Designing a nanobody against a bacterial acylphosphatase

The chemical problem at this site is that greasy and charged side chains sit side by side. The target, a bacterial acylphosphatase, presents strands and neighboring loops where isoleucine, leucine and proline mingle with lysine, glutamate and arginine. A binder has to cover the nonpolar patches without burying charges that have no partner.

The target sequence is: MEDNTKIKVIISGRVQGVFYRAHTKDEADRLDIKGYVKNLPNGCVEAVFQGQAKAVSQMTDWCRKGPGAARVDHVLAEKIKKLSEYKDFEIRY

The starting nanobody is: QVQLVESGGGSVQAGGSLRLSCAASGYTDSTYMTAWFRQAPGKGDERVAVIFPRDGYTNYADSVKGRFTISQDNAKNTVYLQMNSLKPEDTALYYCASWNLLAEDGTFDNWGQGTQVTVSS

The two are predicted to dock like this:
């Protein structure tokens, strides 16, 4: 795992309708993170972050705060070992 | 493929209690996030409660906080919704959904068909 990692995060709180996904994409692009972010019907935000381990850790730390309009109550983060690769970071609907 | 079956609905007087079950078939060990939703007549769907796998973190709609409790029994692949102090406005079709958090690419959701809860005054 040459310092590259892939994690899935689920973010709970007041995190939809607050530009969470748009800010997540901005931060992911800044950190050279690939993957996606999407809203779930249960009110959570789901994201996958693929990149260098330190960048992914920084991205995950950012998610615990989110944009100013958000209130983040809980973040679940899980490593993913599957072989699929992301080529960019996208907002999924 | 996971299938979800709800049970435990029925009619109850206001102030009463019911316990709903959401039973999963298939391999649903601690990798799934589960939520309960309800749809009241003439209203859109409302997310009622969510439970996270592993750490068991829970979140509730404000309308049910303090009255409803979501829980899970991983040995039985079943998620419960304990509903206490029921009110007529809790009358709805209650259904569960799950999301596989360890899926390699994206989240695969599964939806139950629901169980009716009717609360009379």
């Amino acid at each position: 795992m040459e310092d590259n990692t892939k994690i899935k995060v689920i973010i709970s709180g007041r995190v939809q309708g607050v530009f969470y996904r748009a800010h997540t994409k901005d931060e992911a692009d800044r950190l050279d993170i690939k993957g996606y972010v999407k809203n779930l019907p249960n009110g959570c935000v789901e994201a996958v972050f693929q990149g260098q381990a330190k960048a992914v850790s920084q991205m995950t730390d950012w998610c615990r705060k989110g944009p100013g309009a958000a209130r983040v109550d809980h973040v679940l983060a899980e490593k993913i070992k599957k072989l699929s690769e992301y080529k960019d970071f996208e907002i999924r609907y | 493929q996971v299938q979800l079956v709800e049970s435990g609905g029925g009619s109850v007087q206001a102030g009463g209690s019911l316990r709903l079950s959401c039973a999963a078939s298939g391999y649903t060990d601690s990798t799934y996030m589960t939520a309960w939703f309800r749809q009241a007549p003439g209203k859109g769907d409302e997310r009622v409660a969510v439970i996270f796998p592993r750490d068991g973190y829970t979140n509730y709609a404000d309308s049910v906080k303090g009255r409803f409790t979501i829980s899970q029994d991983n040995a039985k692949n079943t998620v419960y919704l304990q509903m206490n102090s029921l009110k007529p406005e809790d009358t709805a079709l209650y259904y569960c959904a799950s999301w596989n958090l360890l899926a390699e690419d994206g989240t695969f959701d599964n939806w139950g068909q629901g169980t009716q809860v009717t609360v009379s005054s």

All the complexes here are computer models, and the binding outcomes are predicted from them rather than measured. Numbering runs sequentially along each chain, not by an antibody scheme. Every mutation is in the nanobody, and each mutant is made from and compared with the best design so far.

The first mutant has phenylalanine in place of Gly106 and isoleucine in place of Thr107, both in CDR3. It is a far poorer predicted binder. The Gly106 backbone hydrogen-bonds to target Lys8 and Tyr36, and Thr107 to target Glu46, whereas the mutant has no reliable pose. Two greasy side chains plausibly suit this polar spot badly, though their effects cannot be separated.

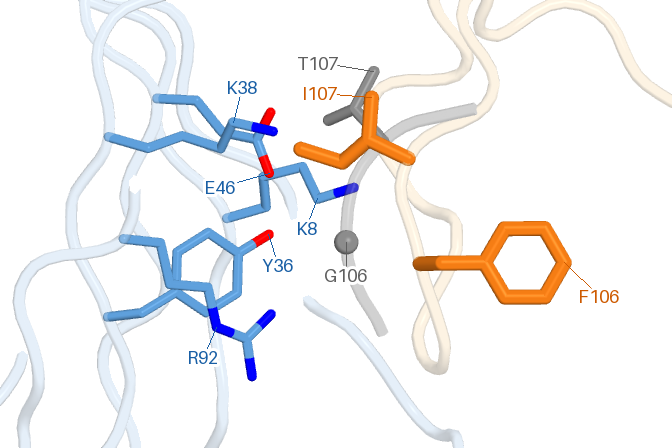
Phe106 and Ile107 laid onto the earlier design's pose near target Lys8, Tyr36 and Glu46, with old side chains gray, new ones orange and target residues blue. Throughout, dashed lines are the polar contacts of just the one model drawn; the description keeps to bonds found in a majority of the models.

With asparagine in place of Phe52 in CDR2, predicted binding is greatly reduced. The phenyl ring lies against target Ile10, Ser12, Cys44, His74 and Leu76, and without it the model finds no convincing placement. A small polar amide probably cannot cover this largely nonpolar patch.

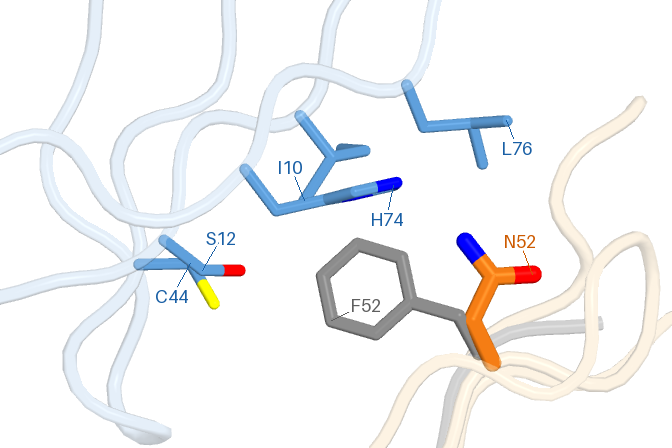
Asparagine in place of Phe52, with target Ile10, Ser12, Cys44, His74 and Leu76.

Tyrosine in place of Asp105 in CDR3 ranks far worse. The aspartate forms a salt bridge with target Arg92 and a hydrogen bond to target Tyr86. The mutant's pose is uncertain, but trading a compact charge partner for a bulky neutral ring is a likely cause.

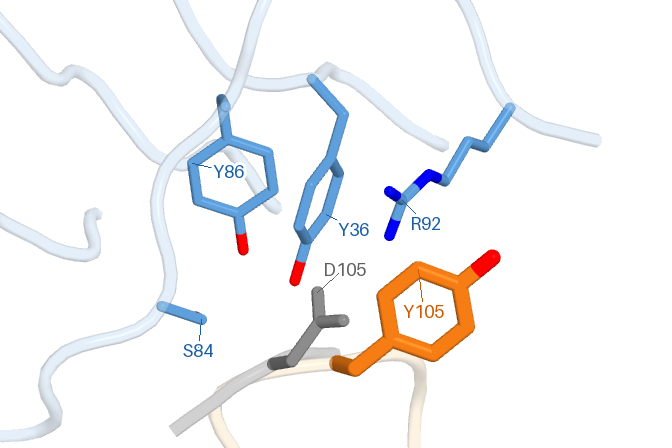
Tyrosine in place of Asp105, with target Tyr86 and Arg92.

Next door, methionine in place of Glu104 makes a much poorer predicted binder. The glutamate merely rests against target Lys82 in the starting model, and methionine yields no dependable pose. That one contact hardly explains the loss, although a negative charge may be welcome among the target's lysines.

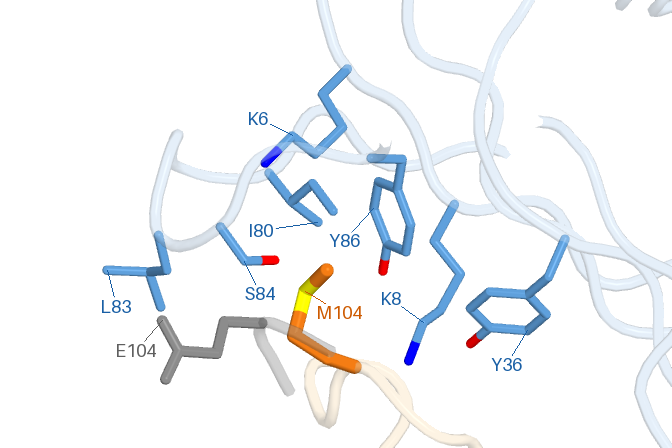
Methionine in place of Glu104, with target Lys6, Lys8, Ile80 and Tyr86.

Combining valine in place of Glu104 with asparagine in place of Asp105 reduces predicted binding. Again the nanobody cannot be placed with confidence. Asparagine keeps the shape of aspartate but cannot form its salt bridge to target Arg92. Charge may therefore matter, but both acids disappear together here.

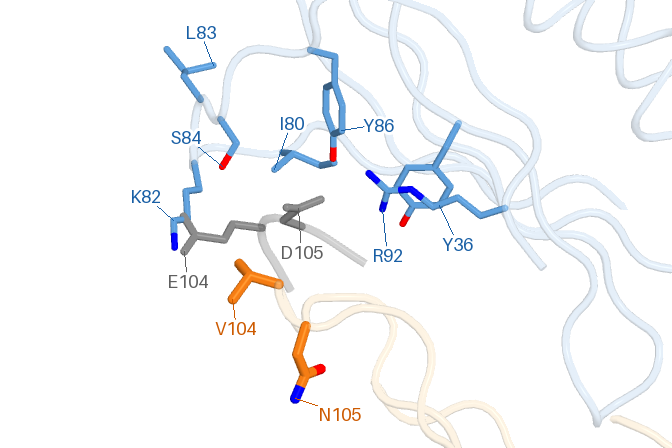
Valine in place of Glu104 and asparagine in place of Asp105, with target Lys82, Tyr86 and Arg92.

Leucine in place of Val50 in CDR2, together with arginine in place of Thr107, improves predicted binding. Valine only grazes target Asn42, while the longer leucine also brushes target Cys44. Arg107 gives up the threonine's hydrogen bond to target Glu46 and finds no lasting partner, and the backbones of nanobody Leu101 and Gly106 lose their bonds to target Lys8. These contacts do not explain the gain, and this mutant alone cannot assign the credit. Both mutations are carried forward.

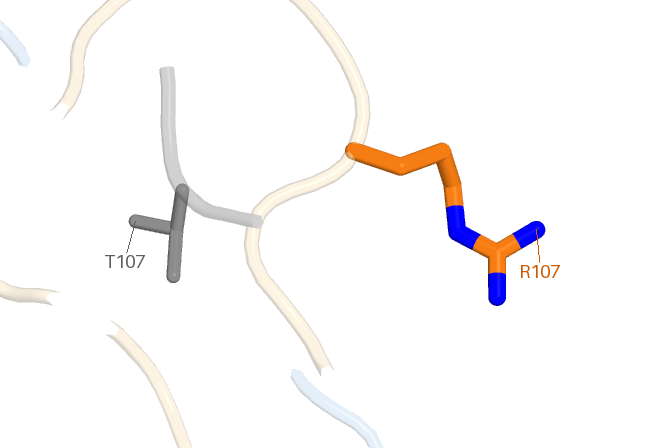
Arginine in place of Thr107, with the old binder laid onto the new pose and no target residue close enough to draw.

A mutant with threonine in place of both Asn100 and Ala103 in CDR3 ranks worse. Both original residues hydrogen-bond to target Lys8 through their backbones, but Thr100 makes no consistent contact and Thr103 only skims that lysine. The pose shifts: nanobody Tyr32 takes over target Ile10 from Met33, and framework Phe37 leaves target Pro41 and Asn42. Branching next to the backbone may distort the loop.

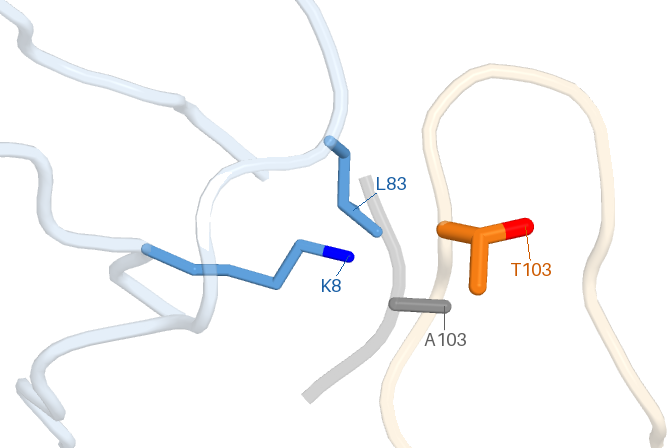
Threonine in place of Ala103, with target Lys8 and Leu83.

Predicted binding is sharply reduced by valine in place of Trp99 in CDR3. The broad indole covers target Leu40, Pro41 and Asn42, and the mutant settles into no trustworthy pose. Valine is also hydrophobic, so the missing ingredient is probably size and a flat face.

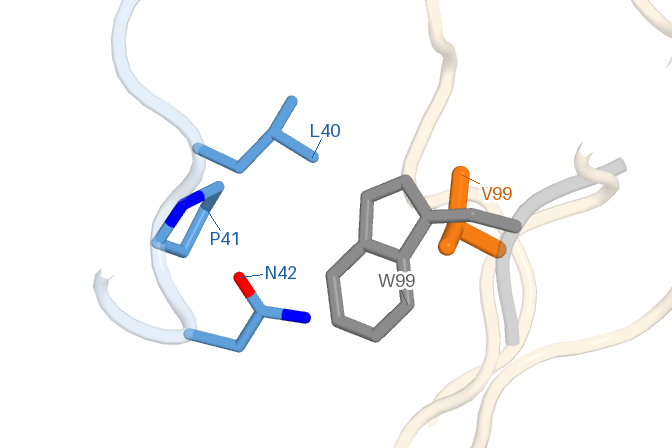
Valine in place of Trp99, with target Leu40, Pro41 and Asn42.

Putting tyrosine in place of both Glu104 and Asp105 gives a far poorer predicted binder. In the best design so far, Glu104 forms a salt bridge with target Lys6, lies against Ile80 and hydrogen-bonds to Ser84, while nanobody Asp105 pairs with target Arg92. The tyrosines reach only target Leu83, Tyr105 just faintly, which seems a poor exchange for two salt bridges.

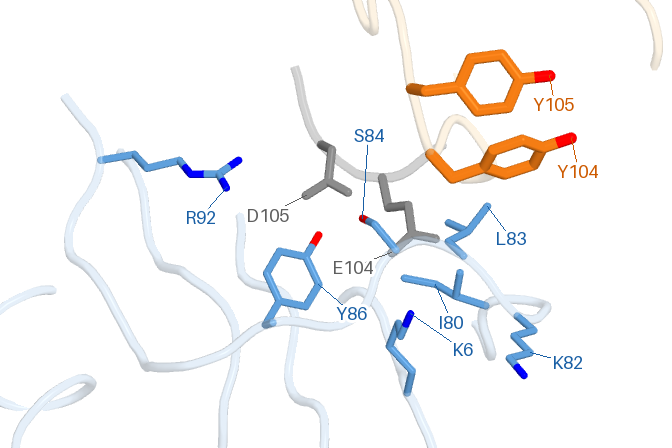
Tyrosine in place of Glu104 and Asp105, with target Lys6, Leu83 and Arg92.

The mutant with aspartate in place of Tyr57 in CDR2 ranks much worse. The tyrosine ring leans on target His74, and no credible pose remains without it. Aspartate removes that aromatic surface and may also put a negative charge uncomfortably near target Asp73.

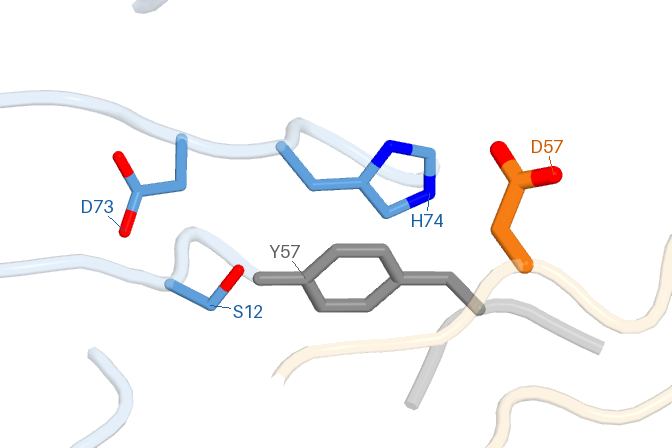
Aspartate in place of Tyr57, with target Ser12, Asp73 and His74.

Asparagine in place of Phe108 in CDR3 makes a better predicted binder. The phenylalanine has no persistent contact with the target, whereas the amide hydrogen-bonds to target Glu46, the residue that nanobody Thr107 once engaged. Giving this carboxylate a donor again probably explains the gain. Asn108 joins Leu50 and Arg107 in the best design so far.

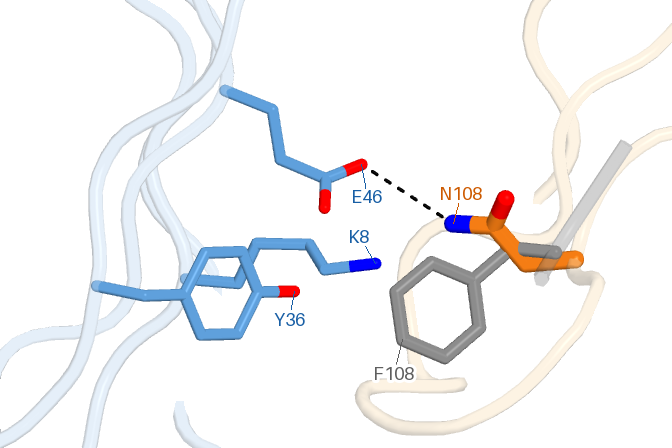
Asparagine in place of Phe108, with target Lys8, Tyr36 and Glu46.

With tryptophan in place of Glu104, the design ranks worse. Glutamate now pairs with target Lys6, contacts Ile80 and Tyr86, and hydrogen-bonds to that tyrosine. Tryptophan spreads over target Lys6, Val48, Ile80 and Lys82 and bonds to Tyr86 through its backbone, but the salt bridge is gone. Extra packing apparently does not make up for the charge.

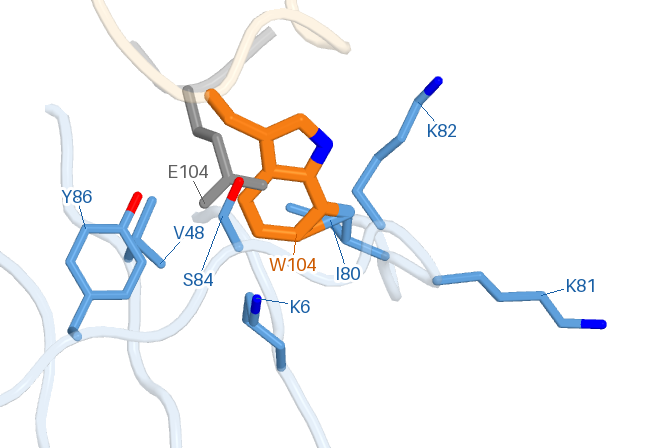
Tryptophan in place of Glu104, with target Lys6, Val48, Ile80, Lys82 and Tyr86.

Arginine in place of Thr31 in CDR1 leaves predicted binding essentially unchanged. Threonine scarcely reaches target Glu78, while arginine lies against it and forms a salt bridge. The new pair may add little because nanobody Arg54 already serves that glutamate. Thr31 stays.

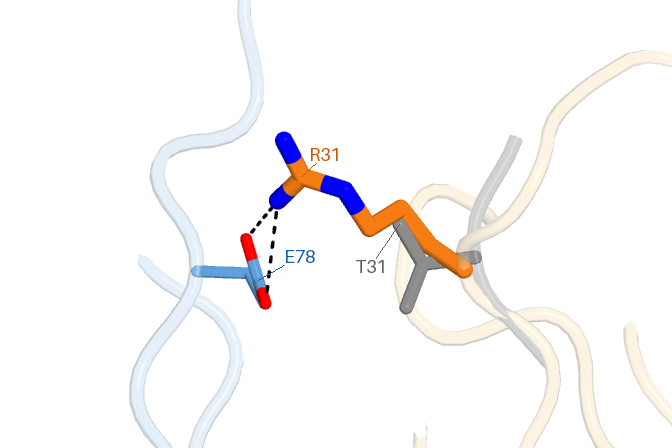
Arginine in place of Thr31, with target Glu78.

Tyrosine in place of Phe52 greatly reduces predicted binding. The ring still meets target Ile10, His74 and Leu76 but loses Cys44, and farther away nanobody Glu104 lets go of target Tyr86. The patch may have neither room nor a partner for the hydroxyl. Together with the asparagine result, this suggests a need for a purely nonpolar side chain.

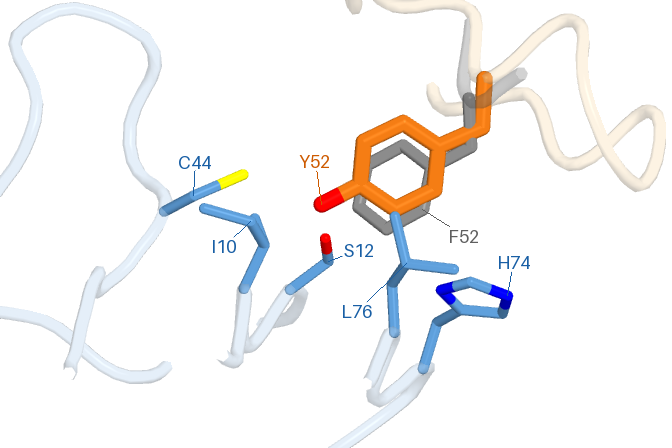
Tyrosine in place of Phe52, with target Ile10, Cys44, His74 and Leu76.

Tryptophan in place of Asp55 in CDR2, paired with tyrosine in place of Ala103, ranks far worse. Position 55 trades a hydrogen bond to target His74 for packing on Leu76. Tyr103 keeps its backbone bond to target Lys8 and adds contact with Lys82. However, nanobody Phe52, Pro53 and Asn108 lose target His74, Leu76 and Glu46, respectively. Either large ring could be disturbing the fit.

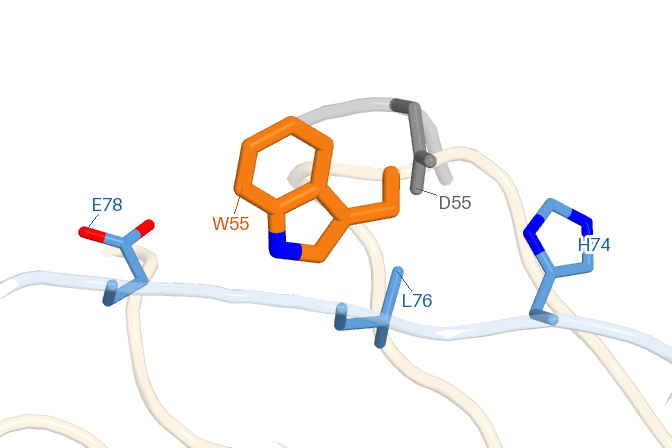
Tryptophan in place of Asp55, with target His74, Leu76 and Glu78.

Predicted binding stays about the same with serine in place of Asp55. Both residues hydrogen-bond to target His74, so a small polar group seems sufficient here, charged or not. Asp55 is retained.

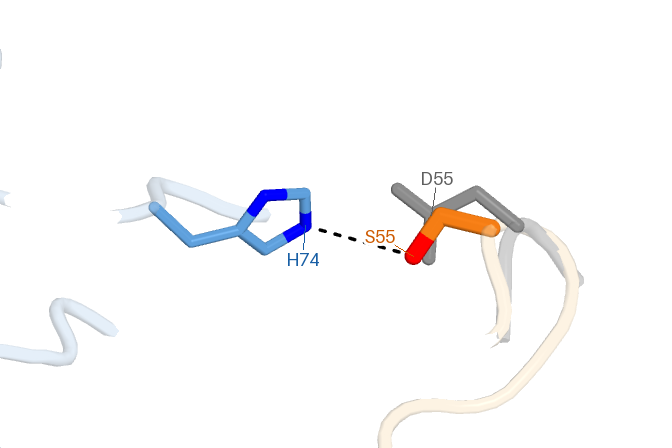
Serine in place of Asp55, with target His74.

Valine in place of Leu50, a return to the starting residue, makes a much poorer predicted binder. Leucine's light touches on target Asn42 and Cys44 vanish, and nanobody Glu104 stops packing against target Tyr86 while gaining a backbone bond to it. The effect is larger than such faint contacts suggest, so leucine may also help seat the neighboring loops. This isolates Leu50 as valuable in this background, while the contribution of Arg107 remains unknown.

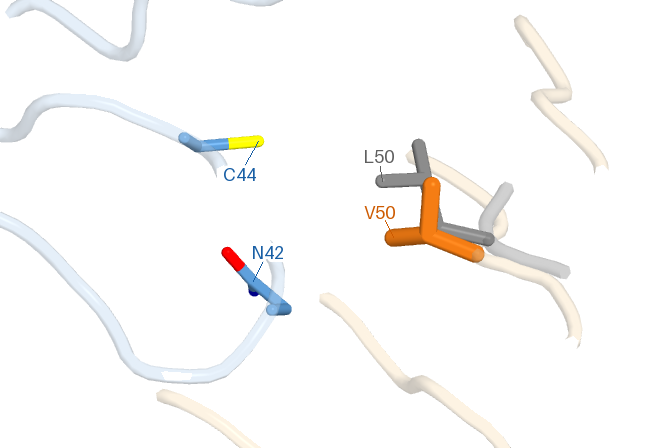
Valine in place of Leu50, with target Asn42 and Cys44.

The best design overall carries Leu50, Arg107 and Asn108. It ranks far better than the start, and its modeled interface is moderately confident.

Its sequence is: QVQLVESGGGSVQAGGSLRLSCAASGYTDSTYMTAWFRQAPGKGDERVALIFPRDGYTNYADSVKGRFTISQDNAKNTVYLQMNSLKPEDTALYYCASWNLLAEDGRNDNWGQGTQVTVSS

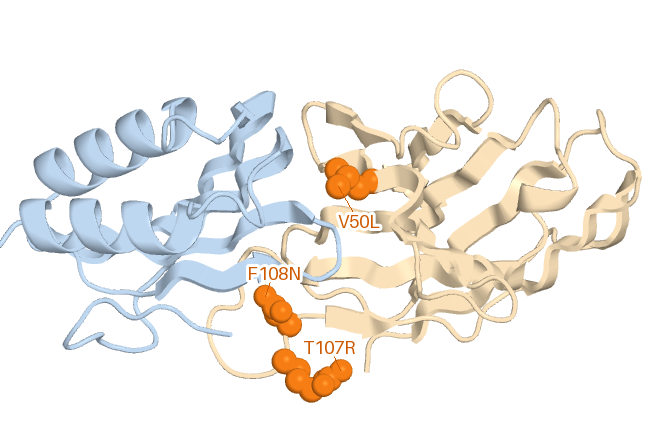
The whole final complex, with the target pale blue, the nanobody pale orange and the side chains that differ from the start as orange spheres.

For this target, the predictions favor well-fitted nonpolar and aromatic side chains flanked by specific polar partners. They favor phenylalanine at nanobody position 52 over target Ile10, Cys44, His74 and Leu76, tryptophan at 99 over target Leu40, Pro41 and Asn42, tyrosine at 57 against target His74, and leucine rather than valine at 50.

On the polar side, they favor acids at nanobody positions 104 and 105, facing target Lys6 and Arg92, and a hydrogen-bond donor such as asparagine at 108 for target Glu46. Position 55 accepts aspartate or serine beside target His74. Nanobody Asn100 and Ala103, whose backbones hold target Lys8, look best left alone, although they were changed only in double mutants.

The predictions argue against shrinking the aromatic anchors, adding polarity at nanobody position 52, or exchanging the two CDR3 acids for neutral residues, even ones that touch more of the target. A second positive partner for target Glu78 brings no predicted benefit.